# Reshaping a nanobody interface on the F1 operon regulator of Yersinia pestis

The starting design was a 125-residue nanobody, modelled against the AraC/XylS-type helix-turn-helix domain of the Yersinia pestis F1 operon positive regulatory protein.

Starting design: EVQLVESGGGVVQPGGSLRLSCAASGFTVSSYMMYWYRQAAGIERELIAAITPRGQTAYVDSVKGRFTISRDNSENTMYLQMNSLRAEDTGLYYCARPKGSGFSNNDDGETVGSWGQGTLVTVSS

Target: NSIIQYIEENLESKFINIDCLVLYSGFSRRYLQISFKEYVGMPIGTYIRVRRASRAAALLRLTRLTIIEISAKLFYDSQQTFTREFKKIFGYTPRQYRMI

Predicted complex (target, then binder):
Amino acid sequence: NSIIQYIEENLESKFINIDCLVLYSGFSRRYLQISFKEYVGMPIGTYIRVRRASRAAALLRLTRLTIIEISAKLFYDSQQTFTREFKKIFGYTPRQYRMI
Amino acid sequence: EVQLVESGGGVVQPGGSLRLSCAASGFTVSSYMMYWYRQAAGIERELIAAITPRGQTAYVDSVKGRFTISRDNSENTMYLQMNSLRAEDTGLYYCARPKGSGFSNNDDGETVGSWGQGTLVTVSS
Repeated sequence: NSIIQYIEENLESKFINIDCLVLYSGFSRRYLQISFKEYVGMPIGTYIRVRRASRAAALLRLTRLTIIEISAKLFYDSQQTFTREFKKIFGYTPRQYRMI
Repeated sequence: EVQLVESGGGVVQPGGSLRLSCAASGFTVSSYMMYWYRQAAGIERELIAAITPRGQTAYVDSVKGRFTISRDNSENTMYLQMNSLRAEDTGLYYCARPKGSGFSNNDDGETVGSWGQGTLVTVSS
């Protein structure tokens, strides 16, 4: 699926949300949301958030990048947003996750 | 209260240029993801361009290379420079702001919180 590939290839190079995908694909927002959920089994916005957090988790374990650097690399609005979103998905703050 | 006022629309010939403005009040433009939409007669509004707080821009393919979204933070105004206009660019142009900061952390639903009234662009020979 070219949408999935586009998301995966660009998590570290540009900010991605549903509207970016609308602009990339030329599909309407509604069509994209409905068709992605039917095909993939989860809402497209949820997919993006989970994949971004998963990429962050990998960076936390495999690199020495600081929390601020990871936040910027994955285009979170701020370190605070990154911390909140990461904890929501993984149950730990980024700092905690790195230490366990 | 949040207000968005579009201006700069008009009638131009094919190949012409227009610059649309979106004057914002009640919030700081550079703090939000900001959008341009257009609506041709009988069609739903189409997202055509976006600019993030960090200044990253994105465009639908049909306007890439011809349209440029930008902003002037000292004037709290967003712009759409439209070059090489075509008949299919005719429509009502809206600027829009999302309900939150534009970073969609939780929500797959409608994210537009505020619209302008629109400015009409007519491209005719």

Numbering runs sequentially along each chain, with no antibody scheme. The binder's Met33, Thr52, Gln56 and Phe103 gathered around Phe15, in a target loop. On a nearby target helix, Asp19 took a hydrogen bond from binder Tyr35, while Leu23 lay against binder Leu47. CDR3 also reached target Arg29, Arg49 and Asp77.

All structures and outcomes here were computed, and none was checked by experiment. Each design added swaps to the parent sequence, meaning the best one found up to that point.

## The three CDR loops

The binder with Gln56Glu, Phe103Tyr and Asn105Tyr was predicted to roughly match the parent sequence, which was kept. The old residues had touched target Lys14, Phe15, Arg49 and Asp77, among others. The new design could not be placed reliably, so its contacts offered no explanation.

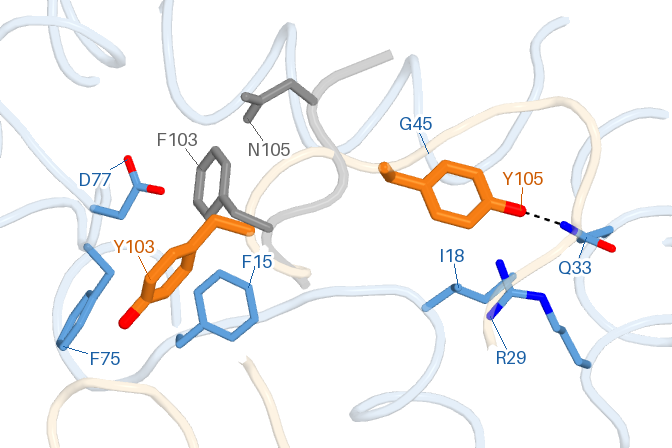
Phe103Tyr and Asn105Tyr with target Phe15, Arg29 and Asp77, showing old side chains in gray, new ones in orange and target residues in blue. Throughout, dashed lines are the polar contacts of just the one model drawn; the text follows the consensus of the predictions, so the two can differ.

Swapping in Ala58Tyr, Asn105Tyr and Thr111Ser improved predicted affinity, and all three were carried forward. Ala58 had only grazed target Leu23, whereas tyrosine lay against target Lys14, Cys20 and Leu23 and hydrogen-bonded to the Phe15 backbone. Binder Tyr105 kept a backbone bond to target Arg49 and added packing there, while Ser111 gave up contact with target Arg29. The two rings probably covered surface that the smaller residues had left open.

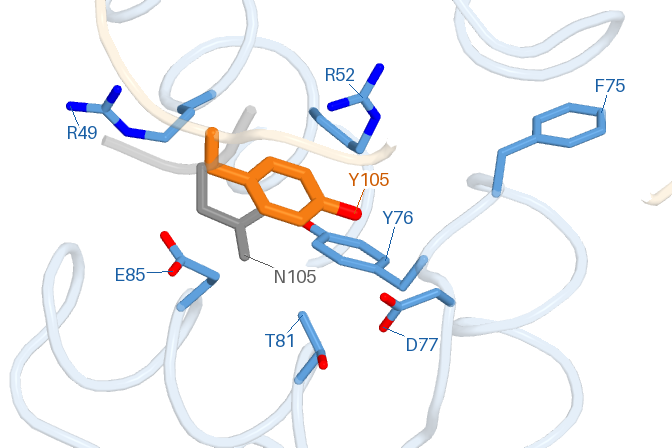
Asn105Tyr with target Arg49, Arg52 and Asp77.

The Gln56Glu and Phe103Trp swaps hurt predicted binding. Tryptophan added contact with target Phe75, but glutamate lost the hydrogen bonds to the backbone of target Ser13 and Phe15. A carboxylate cannot donate hydrogen bonds as an amide does, which may have contributed, as may the accompanying shift in CDR3 contacts.

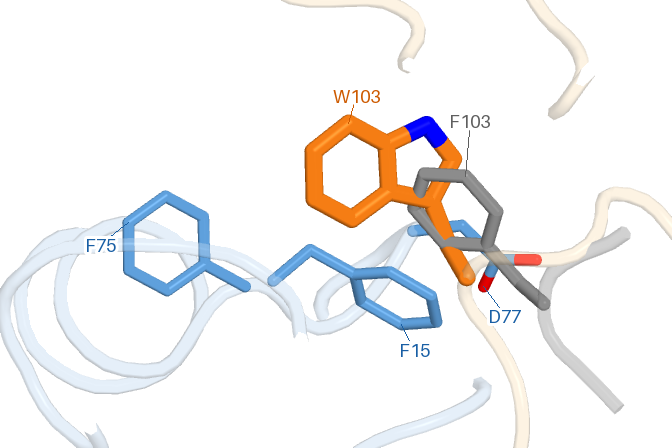
Phe103Trp with target Phe15, Phe75 and Asp77.

The design with Met33Phe and Asp108Ala was predicted to fall far below the parent sequence, and its placement was uncertain. Met33 had rested on target Phe15, while Asp108 had no consistent partner. That cast suspicion on replacing a flexible methionine with a rigid ring, though neither swap was tested alone.

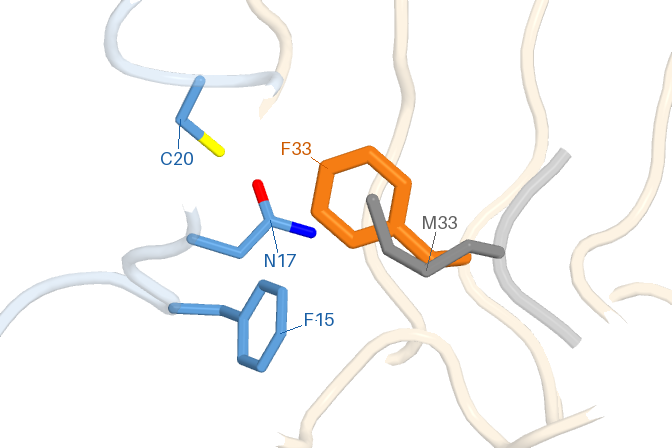
Met33Phe with target Phe15, Asn17 and Cys20.

With Ser31Thr and Phe103Ser, computed affinity rose, and both swaps entered the parent sequence. Binder position 31 made no lasting contact before or after. At 103, a ring lying against target Phe15 and Asp77 gave way to a hydroxyl bonded to Asp77, and binder Tyr105 gained contact with target Phe15 and Arg52. A small polar residue plausibly suited the carboxylate while making room for the tyrosine.

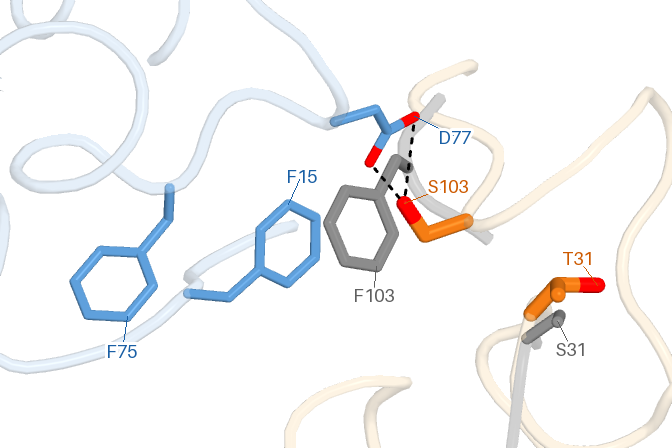
Phe103Ser and Ser31Thr with target Phe15, Phe75 and Asp77.

## Around target Phe15

The Thr52Val and Ser101Pro swaps were about neutral for predicted binding and were not kept. Valine, shaped much like threonine, still touched target Phe15, and neither residue at binder position 101 engaged the target steadily. New CDR3 hydrogen bonds to target Asn17 and Asp77 may have offset contacts lost by binder Met33 and Arg54.

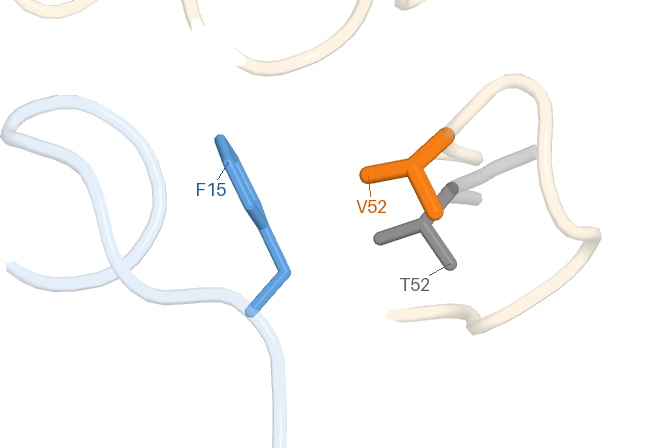
Thr52Val with target Phe15.

The binder with Met33Leu and Tyr105Ile was predicted to underperform the parent sequence badly, and no dependable pose emerged. Met33 had touched target Phe15 and Asn17, while Tyr105 had spanned target Phe15, Ile48, Arg49 and Arg52. Branched aliphatic residues may have fitted these surfaces poorly, and isoleucine's side chain could not replace the hydrogen bond to target Arg52.

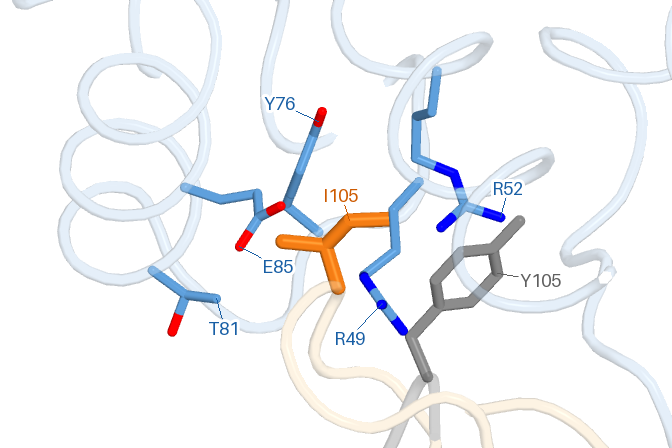
Tyr105Ile with target Arg49, Arg52 and Tyr76, the old binder overlaid on the new pose.

Introducing Gln56Phe, Asn106Trp and Asp107His sharply weakened predicted affinity. Gln56 had bonded to the target backbone, Asn106 had brushed target Arg29, and Asp107 had nestled against target Ile18 and Gly45. Three bulkier side chains may have been hard to accommodate, but the new pose was too uncertain to tell.

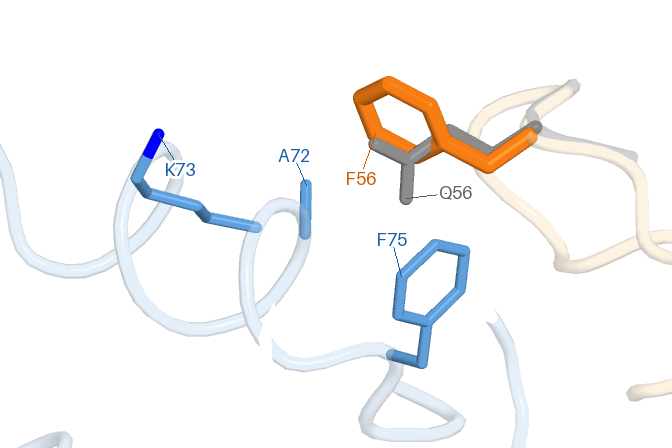
Gln56Phe with target Ala72, Lys73 and Phe75, the old binder overlaid on the new pose.

The Gln56Glu and Tyr58Leu swaps hurt modelled binding severely. Leucine still reached target Cys20 and Leu23 but not Lys14, and both positions lost their hydrogen bonds to the target backbone. Binder Tyr105 also came away from target Phe15 and Arg52. Hydrophobic contact apparently could not stand in for the polar attachment of CDR2.

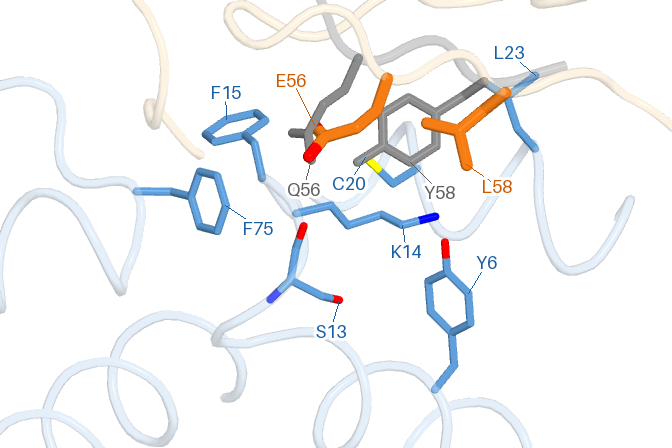
Tyr58Leu and Gln56Glu with target Ser13, Lys14, Phe15, Cys20 and Leu23.

The design carrying Thr52Tyr and Tyr58Ile was predicted to trail the parent sequence by a wide margin and had no reliable placement. Isoleucine removed the ring and hydroxyl that had engaged target Lys14 and Phe15. Tyrosine at binder position 52 may also have crowded target Phe15, where a compact threonine had fitted.

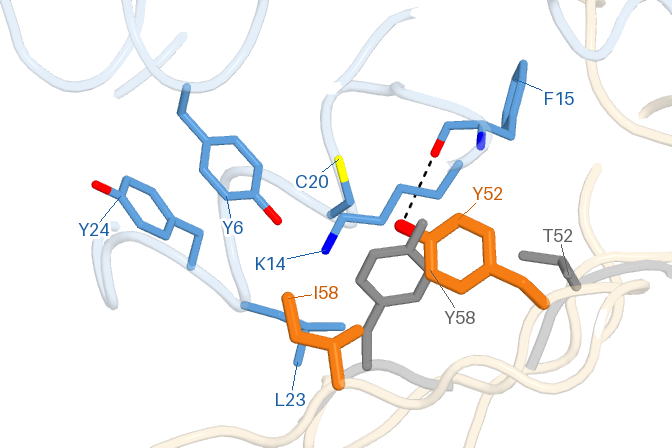
Tyr58Ile and Thr52Tyr with target Lys14, Phe15, Cys20 and Leu23.

## The target helices bearing Asp19 and Arg29

With Asp108Leu and Ser111Trp, computed affinity fell. Leucine settled against target Gln33 and Ile34, where aspartate had made only glancing contact with the target. Tryptophan met target Arg29 but gave up serine's hydrogen bond to target Asp19, and binder Tyr105 lost packing against target Phe15, Arg49 and Arg52. The new hydrophobic contacts seemingly did not repay those losses.

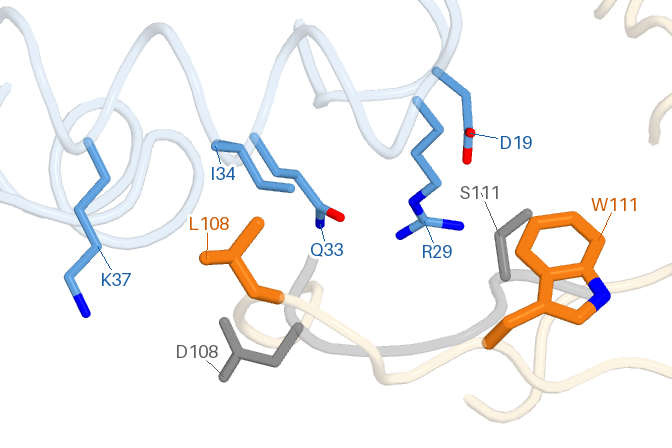
Asp108Leu and Ser111Trp with target Asp19, Arg29, Gln33 and Ile34.

The Met33Ile and Asp107Ser swaps greatly harmed predicted binding and left the pose unresolved. Isoleucine branches close to the backbone and may not have reproduced methionine's fit against target Phe15 and Asn17. Serine also offered less bulk where aspartate had met target Ile18 and Gly45, so the cause remained open.

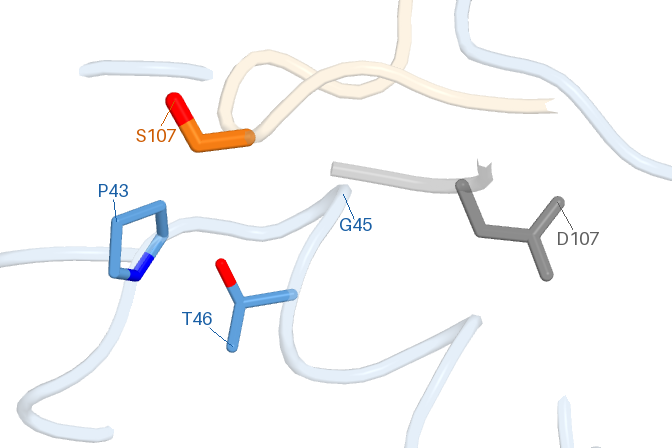
Asp107Ser with target Pro43, Gly45 and Thr46, the old binder overlaid on the new pose.

The binder with Tyr58Leu and Ser111Glu was predicted to do far worse than the parent sequence and could not be positioned with confidence. Leucine lacked the hydroxyl that had bonded to the backbone of target Phe15. Glutamate put a negative charge where serine had bonded to target Asp19, possibly causing repulsion.

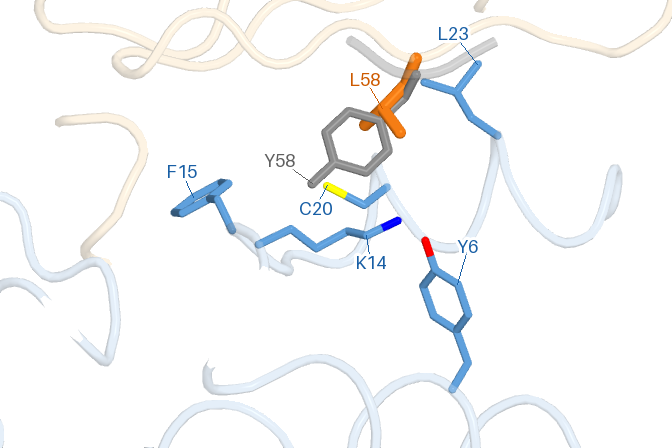
Tyr58Leu with target Lys14, Phe15, Cys20 and Leu23.

Combining Tyr58Phe, Ser103Lys and Ser111Arg weakened predicted affinity. Phenylalanine preserved contact with target Lys14, Cys20 and Leu23 but lost the bond to the Phe15 backbone. Lysine touched target Asp77 without serine's hydrogen bond, and arginine lost the bond to target Asp19 and approached the like charge of target Arg29. Nearby acids had evidently not guaranteed a good fit for positive side chains.

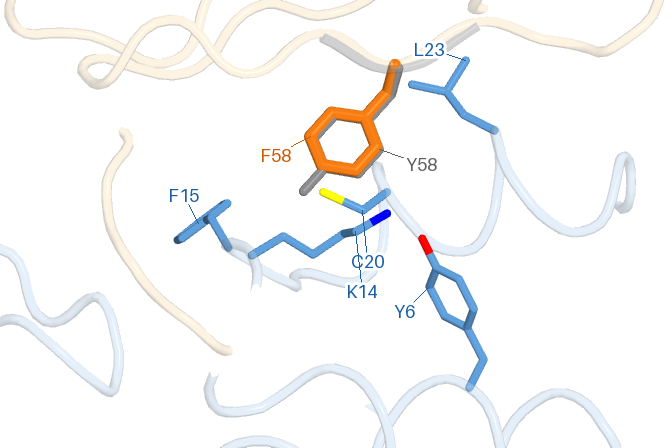
Tyr58Phe with target Lys14, Phe15, Cys20 and Leu23.

## CDR2 and CDR3 along the target's Lys14 loop

The Gln56Glu, Tyr105Asn and Asp107Ser swaps were roughly neutral for predicted binding, leaving the parent sequence unchanged. Glutamate lost the bonds to the target backbone, asparagine kept target Phe15 but released Arg49 and Arg52, and the backbone bond from binder position 107 moved from target Gln33 to Arg29. New hydrogen bonds, including one from binder Asn106 to target Arg52, may have compensated.

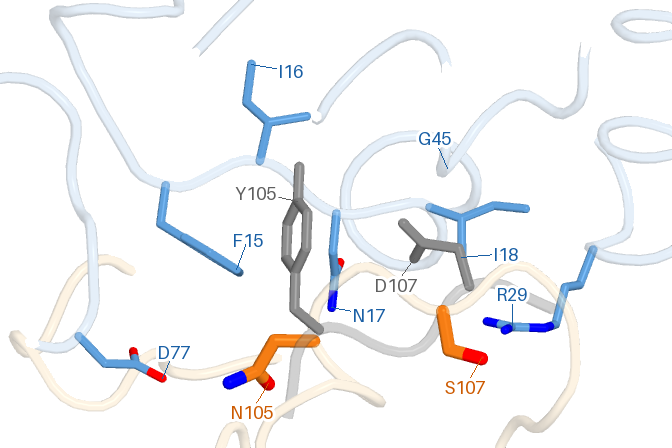
Tyr105Asn and Asp107Ser with target Phe15, Asn17, Ile18 and Arg29.

The design with Gln56Glu and Tyr58Phe was predicted to underperform the parent sequence. Glutamate shifted from target Lys14 to Phe75, and phenylalanine kept target Lys14 and Cys20 but not Leu23. Neither bonded to the target backbone, again suggesting value in these CDR2 donors, although binder Ser111 also lost its bond to target Asp19.

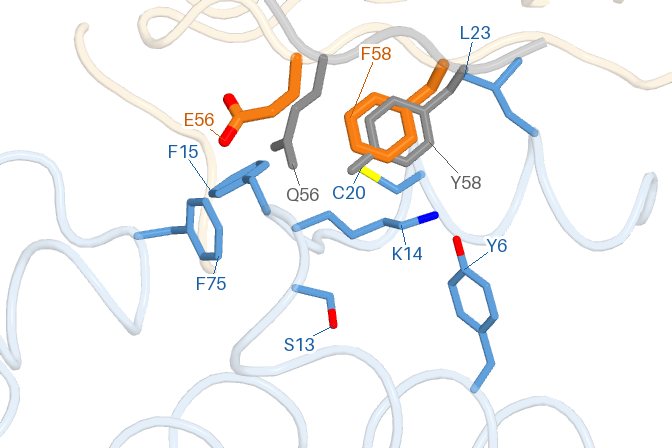
Tyr58Phe and Gln56Glu with target Ser13, Lys14, Phe15, Cys20 and Phe75.

With Thr52Val and Pro98Ser, predicted affinity improved, and both swaps were kept. Valine touched target Phe15 as threonine had, binder position 98 had no stable target partner either way, and some contacts elsewhere were lost, so the contacts did not explain the gain. Because Thr52Val had been neutral alongside Ser101Pro, removing proline's constraint at the base of CDR3 may have helped, but that was never isolated.

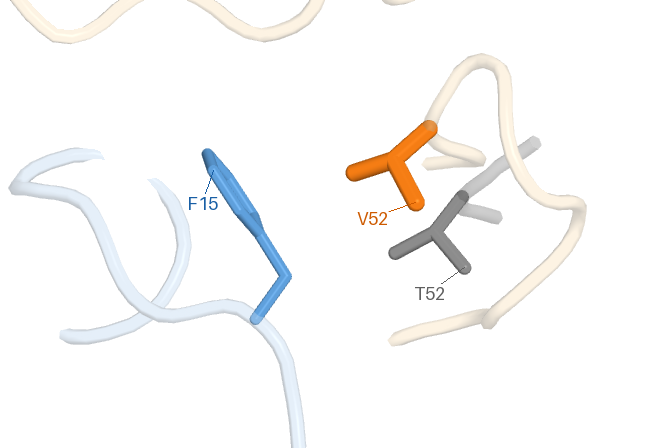
Thr52Val with target Phe15.

## The whole interface

This design was the best overall. It carried Ser31Thr, Thr52Val, Ala58Tyr, Pro98Ser, Phe103Ser, Asn105Tyr and Thr111Ser, and was predicted to bind far better than the start, with moderate confidence in the modelled interface.

Final design: EVQLVESGGGVVQPGGSLRLSCAASGFTVSTYMMYWYRQAAGIERELIAAIVPRGQTYYVDSVKGRFTISRDNSENTMYLQMNSLRAEDTGLYYCARSKGSGSSYNDDGESVGSWGQGTLVTVSS

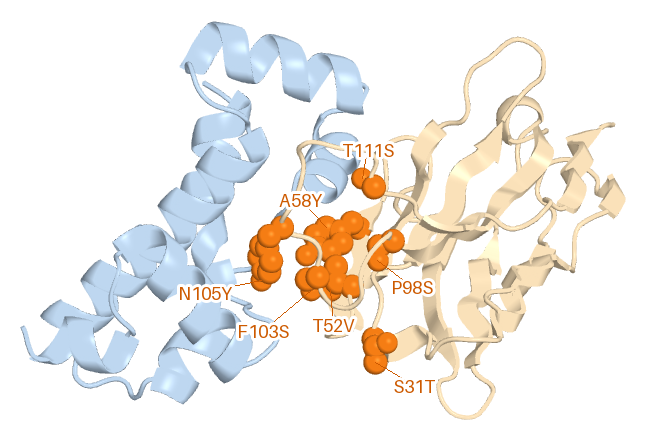
The final complex, with the target in pale blue, the binder in pale orange and side chains that differ from the start as orange spheres.

The predictions favored a binder that surrounded target Phe15 and hydrogen-bonded to its backbone. Although swaps always came in groups, the clearest preference was for tyrosine at binder position 58, with its ring against target Cys20 and Leu23. Designs with phenylalanine there did worse, and those with leucine or isoleucine much worse. Nearby, the models favored flexible Met33 and a compact residue at 52. Gln56 supplied another donor, though glutamate was tolerated in some combinations.

In CDR3, the predictions favored serine at 103 facing target Asp77, tyrosine at 105 against target Arg49 and Arg52, and serine at 111 between target Asp19 and Arg29. Binder Asp107 lay against target Ile18 and Gly45, although both it and Tyr105 were replaced in one design without clear cost. Binder Tyr35 and Leu47 held the target's Asp19 helix and were never varied.

The models disfavored combinations that replaced binder Met33, removed the Tyr58 hydroxyl, placed large rings at 52 or 56, or put bulk or charge at 111. At the charged parts of this target, small hydrogen-bonding side chains were generally the better predicted choice.